The target is a macro domain-containing protein from Microbacterium.

Target sequence: MQTELTLAHVDRDITTIPVDAIVNPWNRNFVPRWLLMPGGVSGALKRKTGPEPWQDLARHGMLDLGQAVTTSAGALPTAKALIHVAGLTVMWKATPESVRLSTVNAVAEARAHGFRSLAIPLIGAGHGGLTAEESRTEILRALDPTAPLHVIVVEHTP

Starting minibinder sequence: MKEEILERIRKTFEEEDGYDVIVAPKSDVDVEELKRNFPDATIVEMPNLILLFDESNVADIILV

Backbone model:
Amino acid sequence: MQTELTLAHVDRDITTIPVDAIVNPWNRNFVPRWLLMPGGVSGALKRKTGPEPWQDLARHGMLDLGQAVTTSAGALPTAKALIHVAGLTVMWKATPESVRLSTVNAVAEARAHGFRSLAIPLIGAGHGGLTAEESRTEILRALDPTAPLHVIVVEHTP
Amino acid sequence: MKEEILERIRKTFEEEDGYDVIVAPKSDVDVEELKRNFPDATIVEMPNLILLFDESNVADIILV
Repeated sequence: MQTELTLAHVDRDITTIPVDAIVNPWNRNFVPRWLLMPGGVSGALKRKTGPEPWQDLARHGMLDLGQAVTTSAGALPTAKALIHVAGLTVMWKATPESVRLSTVNAVAEARAHGFRSLAIPLIGAGHGGLTAEESRTEILRALDPTAPLHVIVVEHTP
Repeated sequence: MKEEILERIRKTFEEEDGYDVIVAPKSDVDVEELKRNFPDATIVEMPNLILLFDESNVADIILV
């Protein structure tokens, strides 16, 4: 039985990783074009999941900064759920704080749903203004070492 | 709604795996007209965003 946090780091398409939940970087009020492009996590997910997760997400309306919302994974065969996080501030940039808050809330959502594995991309890296190292550091700092969760940090940047 | 936007979406949907993200003023887009022109596509309305896609194609619209 898993009793503590375990970690892995991979460089591959997040949609191909078998996990209970995939973290999808999203936004609170206005989604910038680059976040929707096919190189982004949400762009890669949409065609594989079909409509259901996005219809579920729309029912939540506008998200607060750092808010995490769980939806189904629709037709995506590698995951049970998506956890959408609103990790960008004004001007569509991430900060160390927004990455930490997004990570804390995504983990809380995963634990509340009884998920045992979670794939998390480098929130805020690239167009969000953080380097991969900055994002990784803040994600790792936000994780609870006592959480019984397998976290896969996905370092596939578009 | 503006015909230029409709035509851009039509061209995207004519491709096998067409993918586009359109930025347009809210006044240039009419969701009911999108439903009429793309009856087999999924349309999901969110704050400042319309997701418009089917099994092969994506033509999302960011509303400004």

All structures and outcomes described here come from computational prediction, and none has been measured in an experiment.

## Mutant 1

M to Q at position 46 with I to L at position 62 gives a far worse predicted binder. In the starting design, binder M46 rests against target W26, L57 and A58, and binder I62 against target R33 and L36. The mutant cannot be placed reliably. A polar amide probably suits the hydrophobic surface around position 46 poorly, although the mutations are not separated.

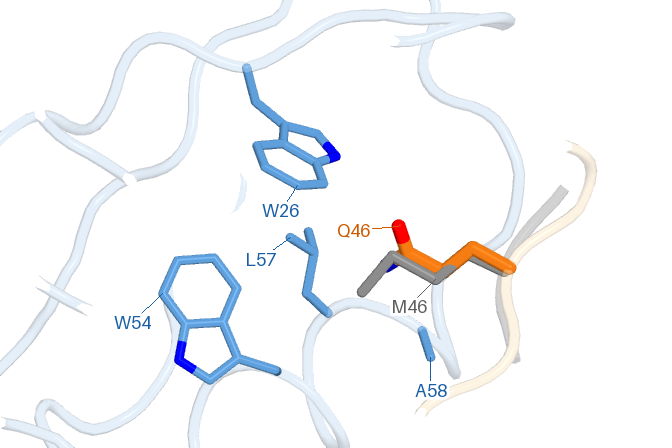
M to Q at position 46 is overlaid on the earlier pose, with the old side chain gray, the new one orange, and target W26, W54, L57 and A58 blue. Dashes in these pictures mark polar contacts in a single prediction; a bond that most other predictions lack is treated as absent in the text.

## Mutant 2

With E to R at position 14, Y to F at position 19 and I to L at position 62, modelled binding is far weaker than in the running best. Binder E14 has no stable partner, but Y19 touches target M37 and P38 and hydrogen-bonds to the backbone of target L36. Phenylalanine lacks the hydroxyl, which may help explain why no dependable complex emerges.

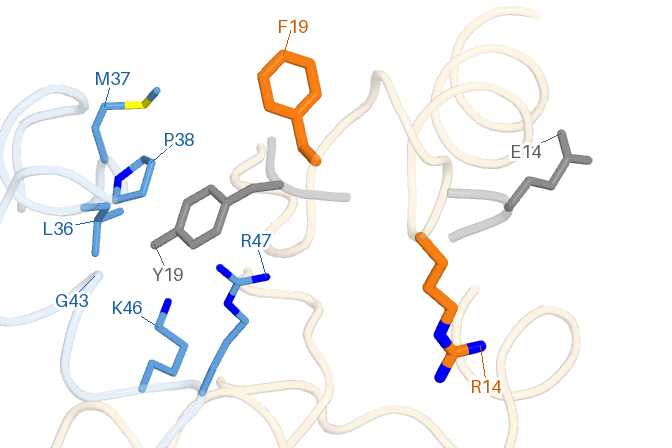
Y to F at position 19 and E to R at position 14 are overlaid on the earlier pose near target L36, M37 and P38.

## Mutant 3

The modelled complex suggests that T to D at position 42 with I to L at position 62 tightens binding. Binder D42 still touches target P51, while binder L62 keeps target R33 but leaves L36.

Elsewhere, binder D17 gains a backbone hydrogen bond to target R47, as binder S56 and V58 lose their hold on that residue. Binder Y19 adds a hydrogen bond to target K46, and binder L49 reaches target L36. The gain may reflect this rearrangement, and neither mutation can be credited alone. Both are carried forward in the new running best.

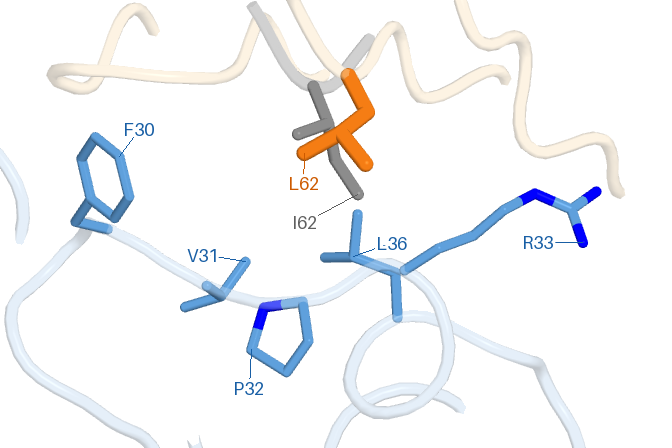
I to L at position 62 is shown with target V31, R33 and L36.

## Mutant 4

Once Y to F at position 19 and D to Y at position 54 are in the sequence, predicted affinity is much lower. No credible binding mode remains. Binder D54 has no lasting target contact, so suspicion falls on losing the Y19 hydrogen bonds to target L36 and K46.

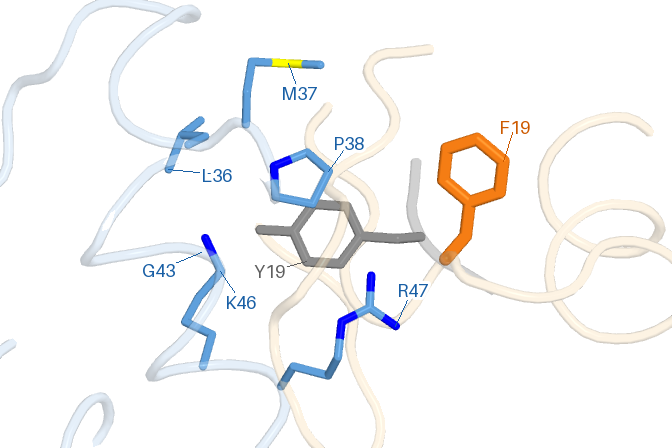
Y to F at position 19 is overlaid on the earlier pose near target L36, P38 and K46.

## Mutant 5

For D to S at position 30 with L to T at position 51, the affinity prediction drops sharply. Binder D30 is a loop residue without a regular partner, whereas L51 lies against target K46 and W54. Threonine offers less hydrophobic surface, but the mutant's placement is too uncertain to assign the loss to either mutation.

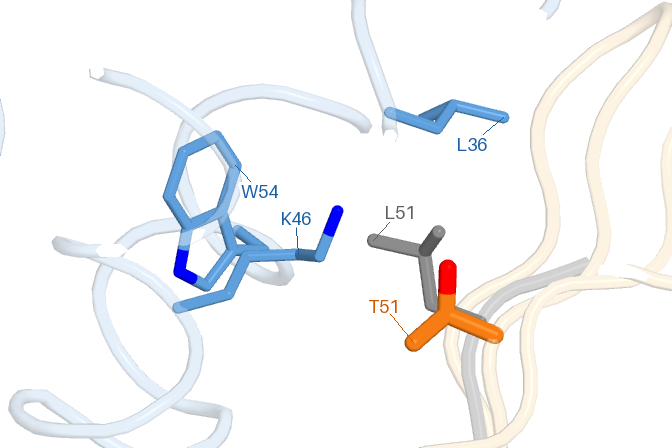
L to T at position 51 is overlaid on the earlier pose near target L36, K46 and W54.

## Mutant 6

With D to E at position 17 and F to I at position 53 applied, binding is expected to be greatly reduced. Binder D17 makes a backbone hydrogen bond to target R47, and binder F53 covers target K46, G50, P51 and W54. The mutant does not dock convincingly, perhaps because branched isoleucine cannot replace the flat ring.

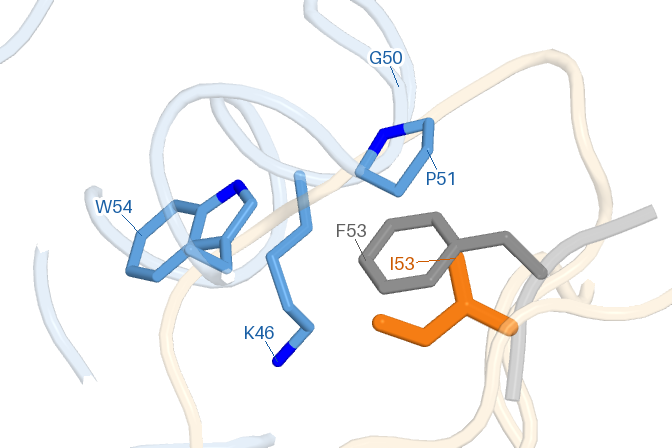
F to I at position 53 is overlaid on the earlier pose near target K46, P51 and W54.

## Mutant 7

Y to K at position 19, K to L at position 35 and I to F at position 61 make a far worse predicted binder. Of the replaced residues, only Y19 consistently meets the target. Lysine removes its ring and would bring positive charge near target K46 and R47, a plausible reason why no clear complex forms.

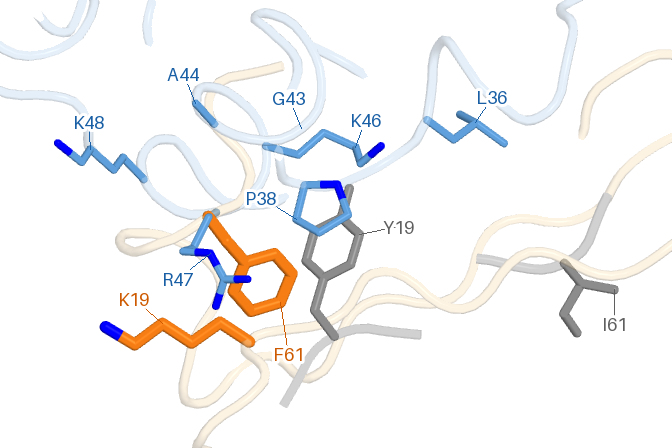
Y to K at position 19 and I to F at position 61 are overlaid on the earlier pose near target L36, K46 and R47.

## Mutant 8

In the mutant with L to M at position 49, F to L at position 53 and D to L at position 60, computed binding is far weaker. Binder L49 normally touches target W26 and L36, binder F53 lies across target P51 and its neighbours, and binder D60 forms a salt bridge with target K46. Losing the ring and the charge could each matter, but no trustworthy structure is available to tell.

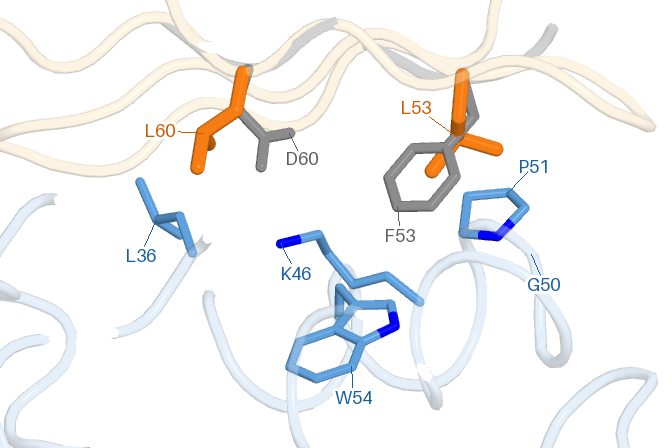
F to L at position 53 and D to L at position 60 are overlaid on the earlier pose near target K46, P51 and W54.

## Mutant 9

Modelling suggests that Y to F at position 19 with S to D at position 56 loosens binding. Binder F19 still lies against target L36, M37 and P38, but loses contact with R47 and the hydrogen bonds to L36 and K46. Binder position 56, previously unengaged, only grazes target R47, and binder F53 leaves target W54. The ring alone appears insufficient at position 19.

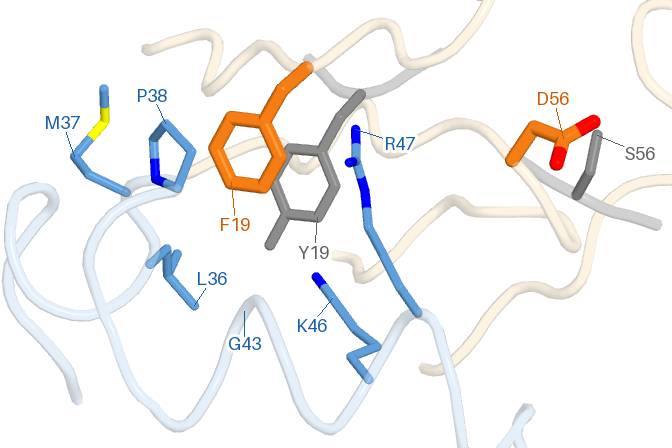
Y to F at position 19 and S to D at position 56 are shown with target L36, K46 and R47.

## Mutant 10

Once Y to T at position 19, M to T at position 46 and P to N at position 47 are introduced, expected affinity is far lower. Binder P47 only brushes target N29, F30 and M62, whereas binder Y19 and M46 make extensive contacts. Short threonines probably cannot fill either site, and the binding mode becomes uncertain.

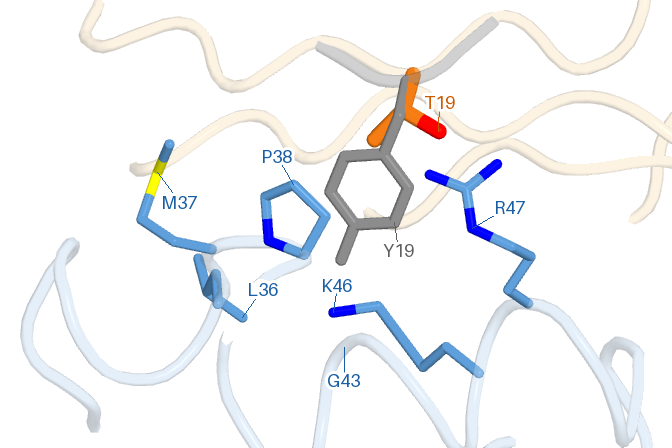
Y to T at position 19 is overlaid on the earlier pose near target L36, P38 and R47.

## Mutant 11

For A to V at position 24, M to E at position 46 and L to E at position 49, computed affinity falls steeply. Binder A24 has no persistent contact, but M46 and L49 both rest on target W26. Burying carboxylates there is likely to be costly, consistent with the lack of a well-defined complex.

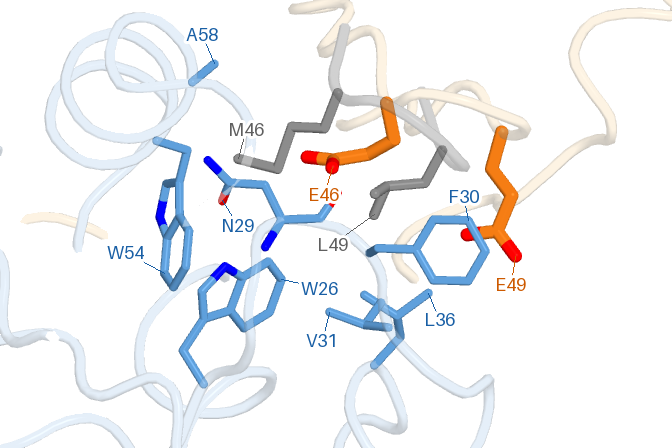
M to E at position 46 and L to E at position 49 are overlaid on the earlier pose near target W26, L36 and W54.

## Mutant 12

With V to F at position 21 and L to Q at position 62, predicted binding is severely reduced. Binder V21 sits against target R33, L36 and M37, with a backbone hydrogen bond to R33, which binder L62 also touches. Crowding by the ring or the added polarity might explain why the mutant finds no settled position.

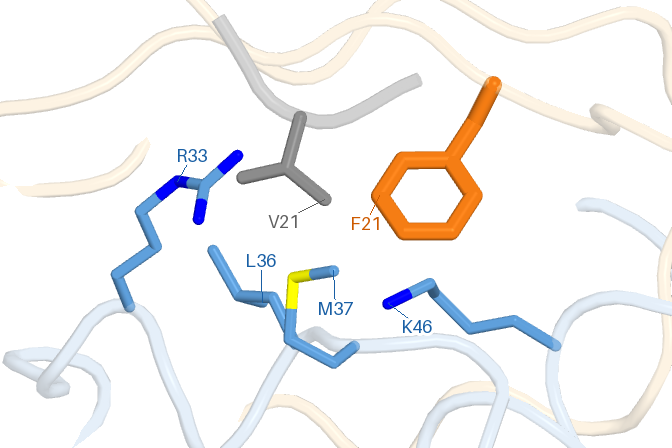
V to F at position 21 is overlaid on the earlier pose near target R33, L36 and M37.

## Mutant 13

D to T at position 42 with M to E at position 46 yields a far worse modelled binder. The first mutation merely restores the starting residue beside target P51. The second, the likelier reason that no reliable complex appears, puts a charge where methionine meets the nonpolar target residues W26, W54, L57 and A58.

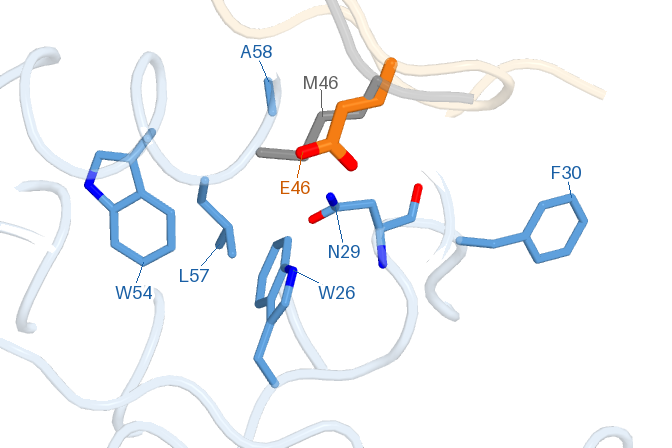
M to E at position 46 is overlaid on the earlier pose near target W26, W54, L57 and A58.

## Mutant 14

With D to E at position 17 and F to N at position 53, predicted binding is weaker than in the running best. Binder E17 only skims target R47, without the former backbone hydrogen bond. Binder N53 retains just a light touch on target P51, suggesting again that this site needs the ring's broad surface.

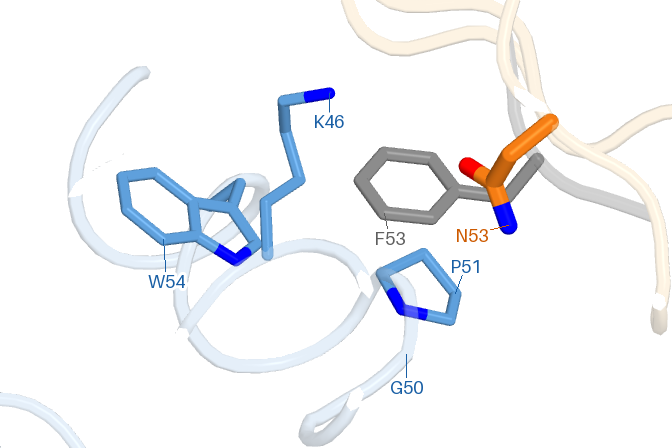
F to N at position 53 is shown with target K46, G50, P51 and W54.

## Mutant 15

The modelled complex suggests that V to L at position 31, L to T at position 51 and D to Y at position 54 greatly tighten binding. Binder positions 31 and 54 have no stable target contact before or after, and T51 keeps target K46 but leaves W54. Binder V58 now meets target K46 and R47, and binder D60 reaches target L36. Hydrogen bonds from binder D17, Y19 and V21 to target R47, K46 and R33, respectively, disappear.

These contacts do not readily explain so large a gain. The mutations at positions 51 and 54 each appeared earlier in a far worse mutant, so their effects may depend on context. All three are carried forward in the new running best.

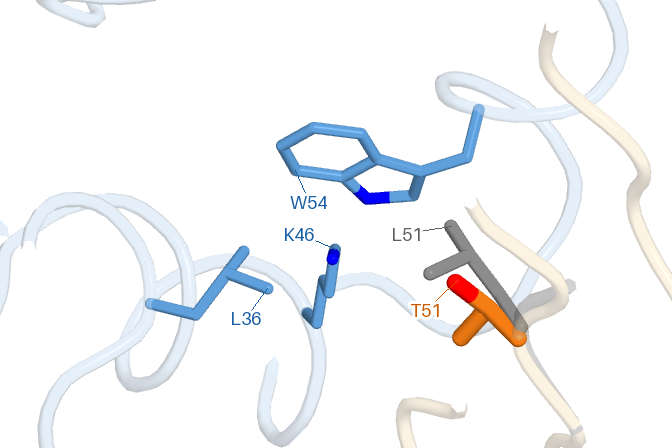
L to T at position 51 is shown with target L36, K46 and W54.

## Mutant 16

Once D to Q at position 17, V to Q at position 44 and P to H at position 47 are present, computed affinity is far lower. Binder Q17 remains marginal at target R47, and binder H47 keeps proline's contacts with target N29 and M62. Binder Q44 retains target W54 and Q55 and adds hydrogen bonds to the backbone of P51 and Q55. Binder M46 and L62 lose target N29 and L36, respectively, but other contacts appear, leaving the large decline unexplained.

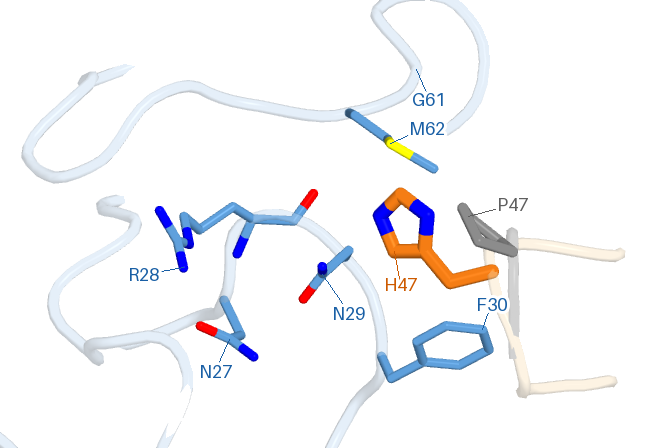
P to H at position 47 is shown with target N29, F30 and M62.

## Mutant 17

For G to E at position 18 with F to W at position 53, predicted affinity goes down. Binder position 18 grazes target R47 either way. Binder W53 preserves phenylalanine's contacts and adds hydrogen bonds to the target backbone at K46 and G50. However, binder Y19 loses its hydrogen bond to target L36, and binder M46 and P47 leave target N29 and M62. The added bulk may shift the binder at a cost that new contacts do not repay.

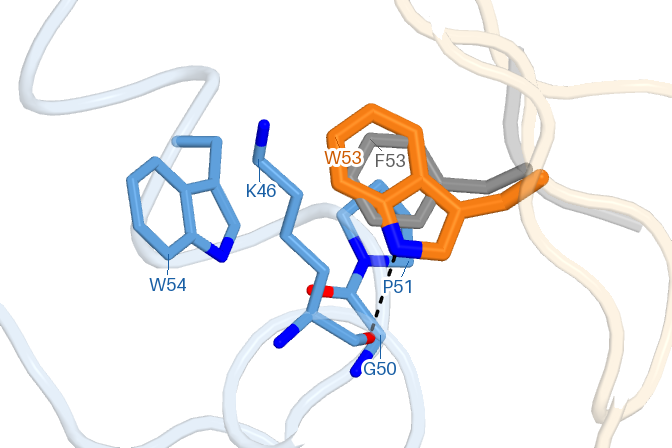
F to W at position 53 is shown with target K46, G50, P51 and W54.

## The design and its interface

The best design overall is mutant 15, predicted to bind far better than the start. It carries V to L at position 31, T to D at position 42, L to T at position 51, D to Y at position 54 and I to L at position 62.

Final sequence: MKEEILERIRKTFEEEDGYDVIVAPKSDVDLEELKRNFPDADIVEMPNLITLFYESNVADILLV

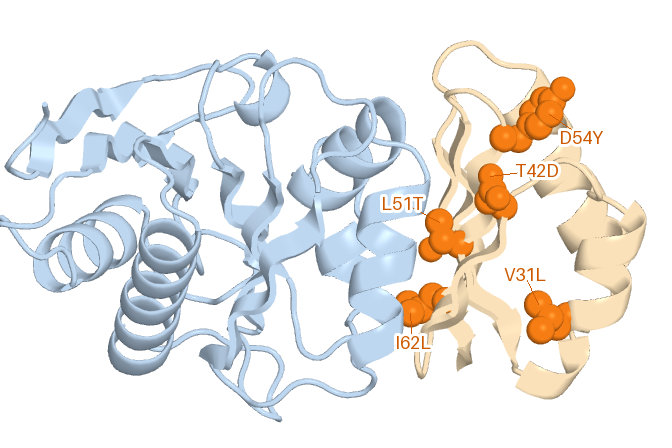
The final complex is shown with the target pale blue, the binder pale orange and side chains that differ from the start as orange spheres.

The predictions favor a binder whose strands present a largely hydrophobic face with selected polar partners. Position 19 is best served by tyrosine, which lies against target P38, G43 and R47 and hydrogen-bonds to the L36 backbone. Methionine at 46 and leucine at 49 suit the patch around target W26, while phenylalanine at 53 spans target K46, G50, P51 and W54. Aliphatic side chains at 21, 23, 44, 58 and 62 extend this face, and aspartate at 60 pairs with target K46.

The predictions disfavor polar or charged residues at 46, any tested replacement of binder Y19 or F53, and extra hydrogen bonds gained at the expense of existing contacts. Because every mutant combines mutations, these preferences remain inferences, best supported at positions 19, 46 and 53.